# Nanobody variants against a DUF664 domain-containing protein

The target is a DUF664 domain-containing protein from Streptomycetaceae, or possibly one domain of it. The site combines the N-terminal loop with a helical surface where hydrophobic side chains lie among charged, mostly acidic ones.

Target sequence: MTEFEDSWLVDAIWRATDLTRAYLSQNRIQVETCLAGLGTGRLERVLAWLVLEHDELFERLGEPSMAVRDLDVVAALSPVENEFATAVAVRRVAAQETGLTAALGDLALPDQVHAVTVCTVVMALEALGRVRALEEVDAKAVEYERMGHPRPYPVI

Starting nanobody (VHH) sequence: EVQLVESGGGVVQPGRSLRLSCAASGFKLRYSIMHWVRQAPGKGLEWIGNIIGLGLTVYNPSLKSLVTISRDDSTNTLYLQMNSLRAEDTAIYYCARQSRFNIPRYIDDLEYWGKGTLVTVSS

The two are predicted to dock like this:
């Protein structure tokens, strides 16, 4: 029997979880540092997981319209170098000018990661509120540890 | 109800290419981590690769140059492209879904399996 290696998936799950939590907690330092040191391949795994989480929540909530009320506040938490591209992309999605996949299409990879996370956070804040959204993220983290997949990197 | 139905198998000559399909119902592929796995006659399971998210793929290193995994979200169909087929590629080919919260260490930990489609590479 051959064990298959997907340690990048475990890393990506935790980076995605930590980034989402950082946005929900309005922790600008963690938003800036959560992805530090990741090369392209690891960022691609993070993006893939963030899109999976976004689409799951989007379907579960009945494909909601994005709440403009929180959009600018959440997008402003993005790192300075990513903030403009992220905000533009998210506004196009909120205005229903394009879908998420198309809005991501012209963005550099780090901007894609922040844009999808902002979309998820805005949706979660509108539908669940900050307290419940944080409880869901924390519950997922506890479950990953229970399954034997602890965070594979130090918390910064 | 979750269903996975593989198709596209059959007899093929060495050196040819073949594309297998996996039609999924009861769930959306884009919410899932999907795998291709094969089992040659009298052998154990061999992992081919997976696909997640926007189409990010990871392959078994020994097969990476011979295979491509893709997905069409509009038809909810997973594909396996195989090139330069050899007799040793004769196998039953399965698609399988991984649980989002159960990251398996071994192939047989995958959550849902199709019935498989037989590929025979023969002169």
């Amino acid at each position: 029997m051959t064990e298959f290696e997907d340690s990048w998936l475990v890393d990506a799950i935790w980076r995605a979880t930590d980034l989402t939590r950082a946005y929900l907690s309005q922790n600008r330092i963690q938003v800036e540092t959560c992805l530090a040191g990741l090369g392209t391949g690891r960022l691609e795994r993070v993006l893939a997981w963030l899109v999976l989480e976004h689409d799951e929540l989007f379907e579960r909530l009945g494909e909601p319209s994005m709440a403009v009320r929180d959009l600018d506040v959440v997008a402003a938490l993005s790192p300075v170098e990513n903030e403009f591209a992220t905000a533009v992309a998210v506004r196009r999605v909120a205005a229903q000018e394009t879908g998420l996949t198309a809005a991501l299409g012209d963005l550099a990879l780090p901007d894609q990661v922040h844009a999808v996370t902002v979309c998820t956070v805005v949706m979660a804040l509108e539908a669940l509120g900050r307290v419940r959204a944080l409880e869901e993220v924390d519950a997922k983290a506890v479950e990953y540890e229970r399954m034997g997949h602890p965070r594979p990197y130090p918390v910064i | 109800e979750v269903q996975l139905v593989e198709s596209g198998g059959g007899v093929v000559q060495p050196g040819r290419s073949l594309r297998l399909s996996c039609a999924a119902s009861g769930f959306k592929l884009r919410y899932s981590i999907m795998h291709w796995v094969r089992q040659a006659p009298g052998k154990g399971l061999e992992w081919i690769g997976n696909i997640i998210g926007l189409g990010l793929t990871v392959y078994n290193p020994s097969l990476k140059s011979l295979v491509t995994i893709s997905r069409d979200d509009s038809t909810n169909t997973l594909y396996l492209q195989m090139n330069s087929l050899r007799a040793e590629d004769t196998a039953i080919y399965y698609c399988a879904r991984q649980s989002r919260f159960n990251i398996p260490r071994y192939i047989d930990d995958l959550e849902y399996w199709g019935k498989g489609t037989l590929v025979t590479v023969s002169s």

All structures and binding outcomes here are computational predictions, and none has been tested by experiment. Residues are numbered sequentially along each chain, not by an antibody scheme. Every mutation is in the binder and is made on the current lead, initially the starting design.

(1) Arg100Ile/Asp108Glu changes CDR3. Arg100 touches target Leu52 and Glu56 and forms a salt bridge with Glu53, but lies near the like-charged target Lys140; Asp108 has no stable contact. The modelled interaction gets much stronger, and this variant becomes the current lead. Ile100 rests against target Trp49, Leu52 and Glu56, while Glu108 reaches target Met1 and hydrogen-bonds to Thr2. Better hydrophobic packing, less repulsion and the longer reach of glutamate may all contribute, but their effects cannot be separated.

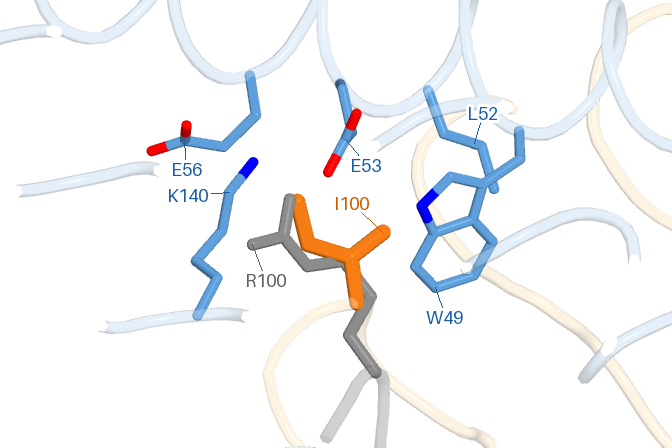
Arg100Ile near target Trp49, Leu52, Glu53, Glu56 and Lys140, with the old side chain in gray, the new one in orange and target residues in blue. Each close-up shows one of several predicted models, with close polar atoms joined by dashes; the text follows the consensus of the predictions, so the two can differ.

(2) Ile100Arg/Tyr106Gly replaces that isoleucine and a CDR3 tyrosine lying along target Met1, Thr2 and Glu3. The pair is predicted to be very harmful and is dropped. Arg100 forms salt bridges with target Glu53 and Glu56 but again approaches Lys140, and Gly106 only grazes target Phe4. The salt bridges apparently cannot offset the combined cost of repulsion and lost packing.

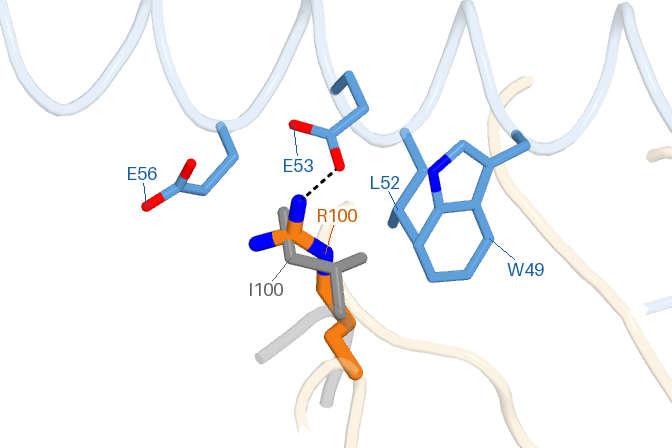
Ile100Arg beside target Trp49, Leu52, Glu53 and Glu56.

(3) Ile100Arg/Arg105Lys pairs the same reversion with a different CDR3 mutation. Arg105 forms a salt bridge with target Glu3, hydrogen-bonds to the backbones of Phe4 and Gly148, and touches His149. The modelled interaction gets weaker, so the current lead stands. Arg100 lacks the contact with target Trp49, and Lys105 still meets target Glu3 and Phe4 but loses the salt bridge and its other partners. Either mutation could be responsible.

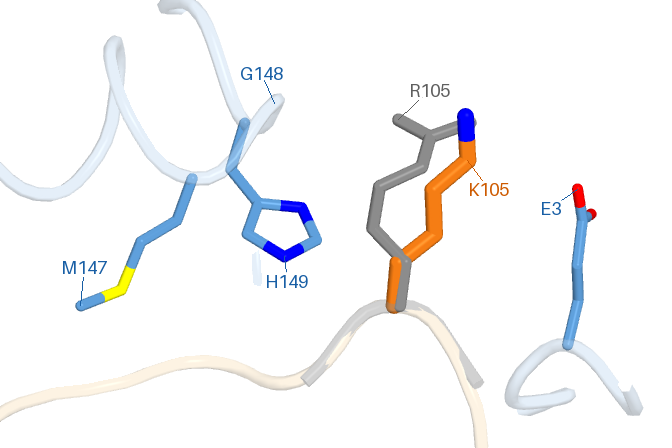
Arg105Lys with target Glu3, Met147, Gly148 and His149.

(4) Ile107Val shortens a CDR3 residue that touches target Thr2 and Phe4 and shares a backbone hydrogen bond with Thr2. The mutation is predicted to be helpful and is carried forward. Val107 keeps these contacts. Elsewhere, binder Leu45 gains a backbone hydrogen bond to target Thr2, and binder Pro61 and Ile103 reach target Glu5 and Trp49, respectively. The smaller side chain may let the surfaces settle closer together.

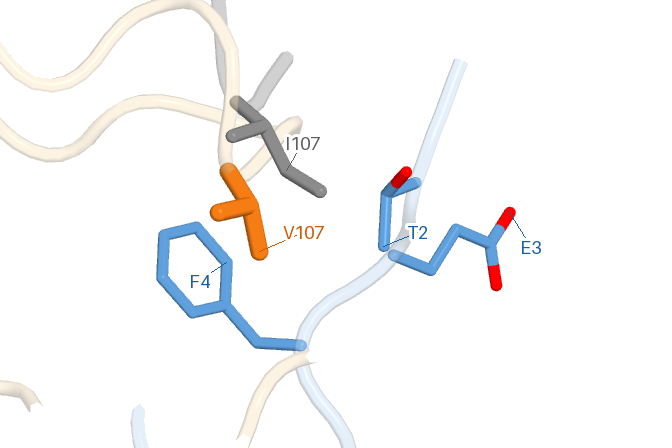
Ile107Val next to target Thr2, Glu3 and Phe4.

(5) Val107Gln places a longer, polar side chain at the same position, against target Thr2 and Phe4. The modelled interaction weakens, and valine stays. Gln107 keeps the local contacts, but binder Leu45, Trp47 and Asn50 lose their respective links to target Thr2, Glu5 and Asp6. A compact nonpolar residue seems to seat this loop best.

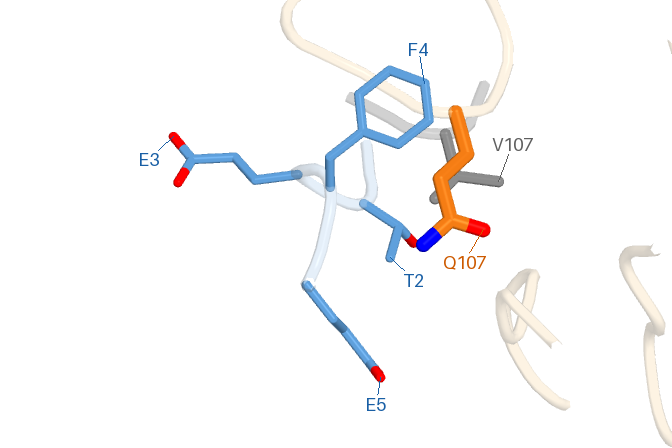
Val107Gln alongside target Thr2, Glu3, Phe4 and Glu5.

(6) Gln98Ile alters a CDR3 residue in marginal contact with target Leu9. It is predicted to be harmful and is not kept. Ile98 merely brushes target Phe4, which loses its contact with binder Pro104, although binder Lys28 gains a salt bridge to target Glu59. The branched side chain may shift CDR3 while adding little packing of its own.

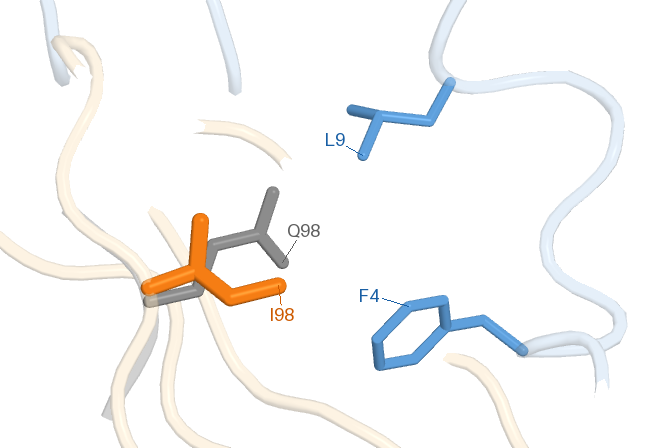
Gln98Ile with target Phe4 and Leu9.

(7) Ile103Asp introduces a charge where CDR3 meets target Ile13, Trp49, Tyr144 and His149, with a backbone hydrogen bond to the last. The modelled interaction gets much weaker, and the current lead is unchanged. The variant cannot be placed reliably, so its contacts are unknown. Burying a carboxylate among these largely nonpolar side chains is probably costly.

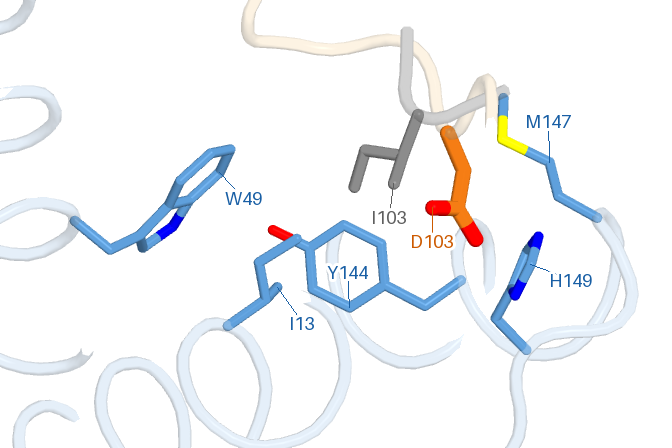
Ile103Asp among target Ile13, Trp49, Tyr144, Met147 and His149.

(8) Ile103Gly removes the side chain from that same pocket. This is also predicted to be very harmful, and isoleucine is retained. Again, no dependable binding arrangement emerges. Because glycine adds no charge, the two variants together suggest that the pocket needs hydrophobic filling.

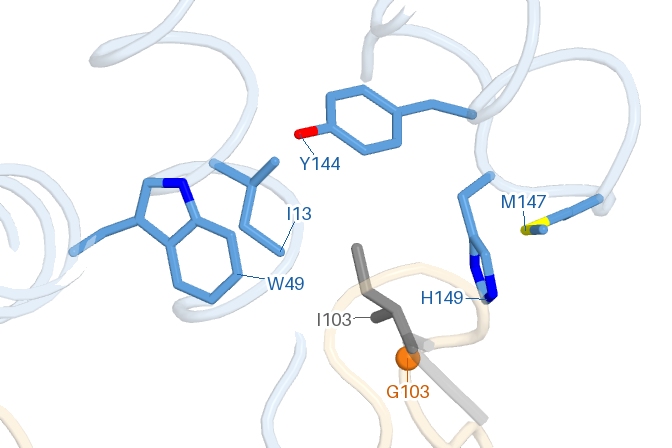
Ile103Gly with target Ile13, Trp49, Tyr144, Met147 and His149.

(9) Val58Gln changes a CDR2 residue resting against target Asp6 and Arg45. A weaker modelled interaction results, so the variant is set aside. Gln58 hydrogen-bonds to target Asp6, but the Arg45 contact disappears, as do the links from binder Asn50 to target Asp6 and binder Trp47 to target Glu5. The new bond seems to displace more than it supplies.

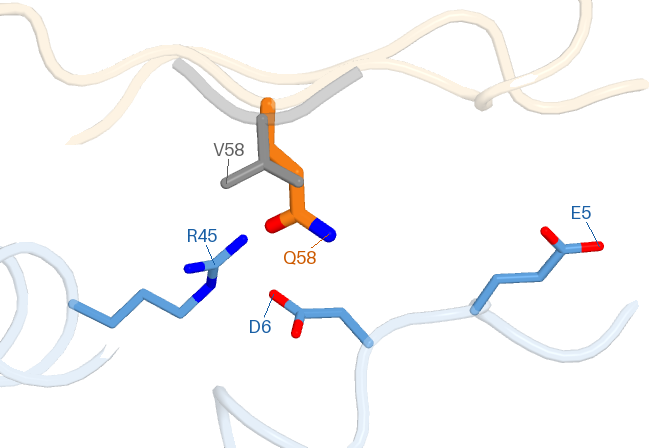
Val58Gln near target Glu5, Asp6 and Arg45.

(10) Tyr106Ser exchanges the CDR3 ring touching target Met1 and Glu3 for a small polar side chain. The modelled interaction gets far weaker, and tyrosine stays. Ser106 holds only the Glu3 contact, while binder Leu45, Trp47 and Val58 lose contacts with target Thr2, Glu5 and Arg45, respectively. The ring probably helps position the target's N-terminal loop.

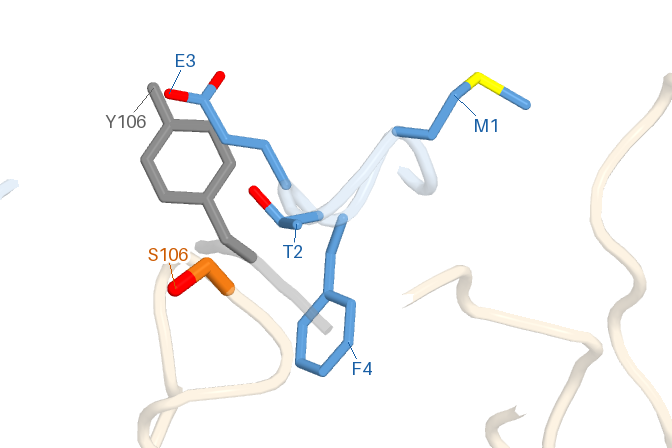
Tyr106Ser beside target Met1, Thr2, Glu3 and Phe4.

(11) Asn50Asp puts a negative charge on a CDR2 residue that hydrogen-bonds to target Asp6. The mutation is predicted to be harmful and is discarded. Asp50 forms a salt bridge with target Arg45 but sits close to Asp6, and binder Pro61 leaves target Glu5. Trading a hydrogen bond for repulsion between carboxylates likely outweighs the salt bridge.

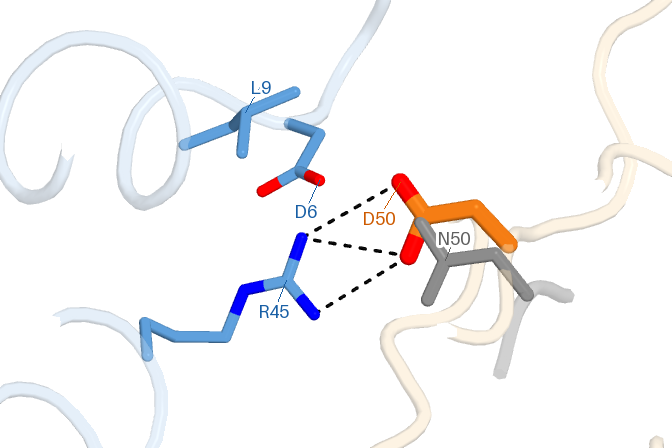
Asn50Asp with target Asp6, Leu9 and Arg45.

(12) Ile52Phe enlarges a CDR2 residue in contact with target Ala48 and Leu52. The modelled interaction gets stronger, making this variant the current lead. Binder Phe52 keeps both partners and reaches target Leu9, although binder Asn50 loses its hydrogen bond to target Asp6. The ring plausibly covers this hydrophobic patch more fully.

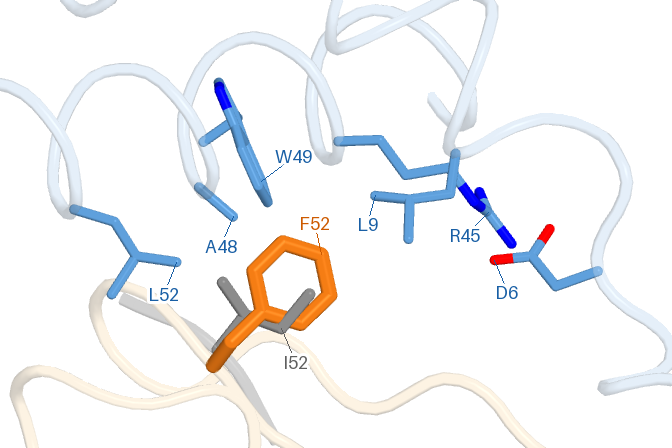
Ile52Phe amid target Asp6, Leu9, Arg45, Ala48, Trp49 and Leu52.

(13) Tyr31Gly/Pro104Gly replaces a CDR1 tyrosine lying against target Asp55 and Glu59 and a CDR3 proline touching target Phe4. The combination is predicted to be very harmful and is not adopted. Gly31 has only faint contact with target Leu52, as does Gly104 with target Phe4 and His149. Binder Leu54 and Val58 also lose target Thr101 and Arg45, respectively. Lost packing and added flexibility are plausible causes, though neither mutation is tested alone.

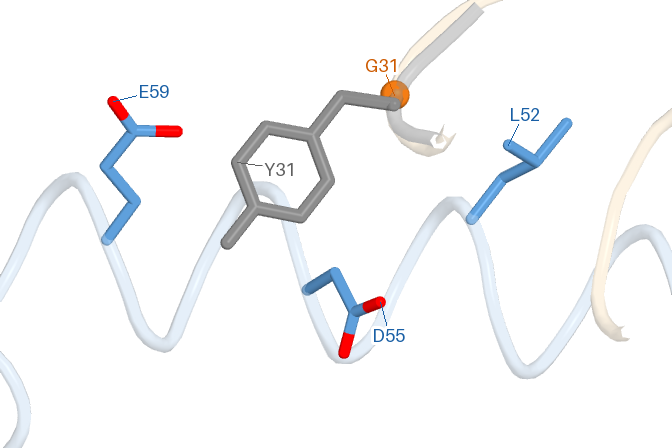
Tyr31Gly near target Leu52, Asp55 and Glu59.

(14) Glu108Thr shortens the CDR3 residue that touches target Met1 and hydrogen-bonds to Thr2. The modelled interaction weakens, so glutamate remains. Thr108 scarcely reaches target Met1 and loses the Thr2 bonds, and binder Trp47 loses target Glu5. The starting aspartate also lacks stable contact, which suggests that length matters here.

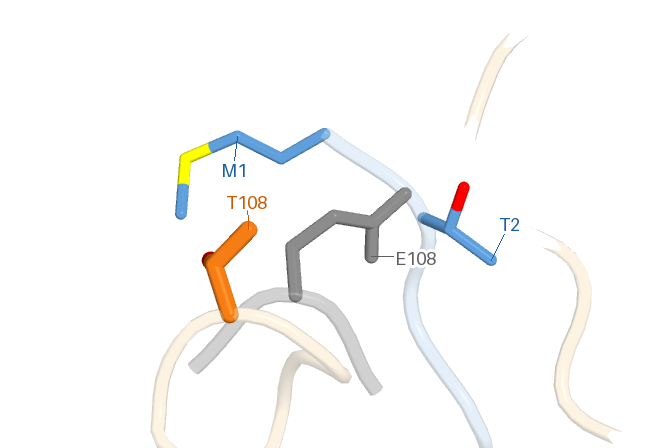
Glu108Thr next to target Met1 and Thr2.

(15) Tyr106Gly, now on its own, removes the ring lying along target Met1, Thr2 and Glu3. It is predicted to be very harmful, and the current lead stands. Gly106 only skims target Thr2 and Phe4, while binder Leu45, Ile103 and Glu108 lose contacts with target Thr2, Trp49 and Met1, respectively. As with serine, the losses suggest that the ring supports the wider interface.

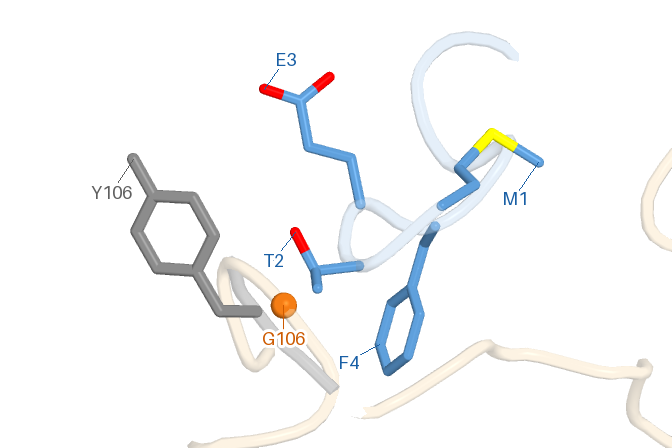
Tyr106Gly with target Met1, Thr2, Glu3 and Phe4.

The best design overall is variant 12, which carries Ile52Phe/Arg100Ile/Ile107Val/Asp108Glu. Its interface is predicted with confidence, and its modelled interaction is much stronger than that of the starting design.

Final sequence: EVQLVESGGGVVQPGRSLRLSCAASGFKLRYSIMHWVRQAPGKGLEWIGNIFGLGLTVYNPSLKSLVTISRDDSTNTLYLQMNSLRAEDTAIYYCARQSIFNIPRYVEDLEYWGKGTLVTVSS

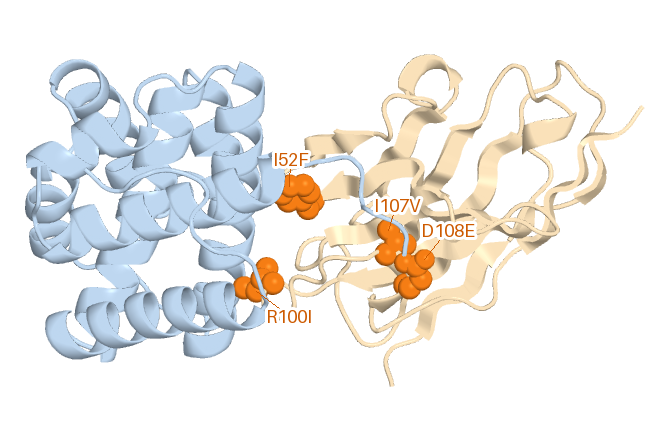
The final complex, with the target in pale blue, the binder in pale orange and side chains that differ from the start as orange spheres.

On the target's helical surface, the predictions favor hydrophobic binder side chains: Ile103 in the pocket around target Ile13, Trp49 and Tyr144, and Phe52 over target Leu9, Ala48 and Leu52. Binder Ile100 fits this pattern, although it is never tested alone. Along the target's N-terminal loop, they favor a binder with aromatic Tyr106, compact Val107 and a Glu108 long enough to hydrogen-bond to target Thr2.

The predictions disfavor small side chains at binder positions 103 and 106, aspartate at 50 near target Asp6, glutamine at 58 or 107, isoleucine at 98, and glycine at 31 and 104 together. A new salt bridge or hydrogen bond is not expected to help when it comes at the expense of existing packing.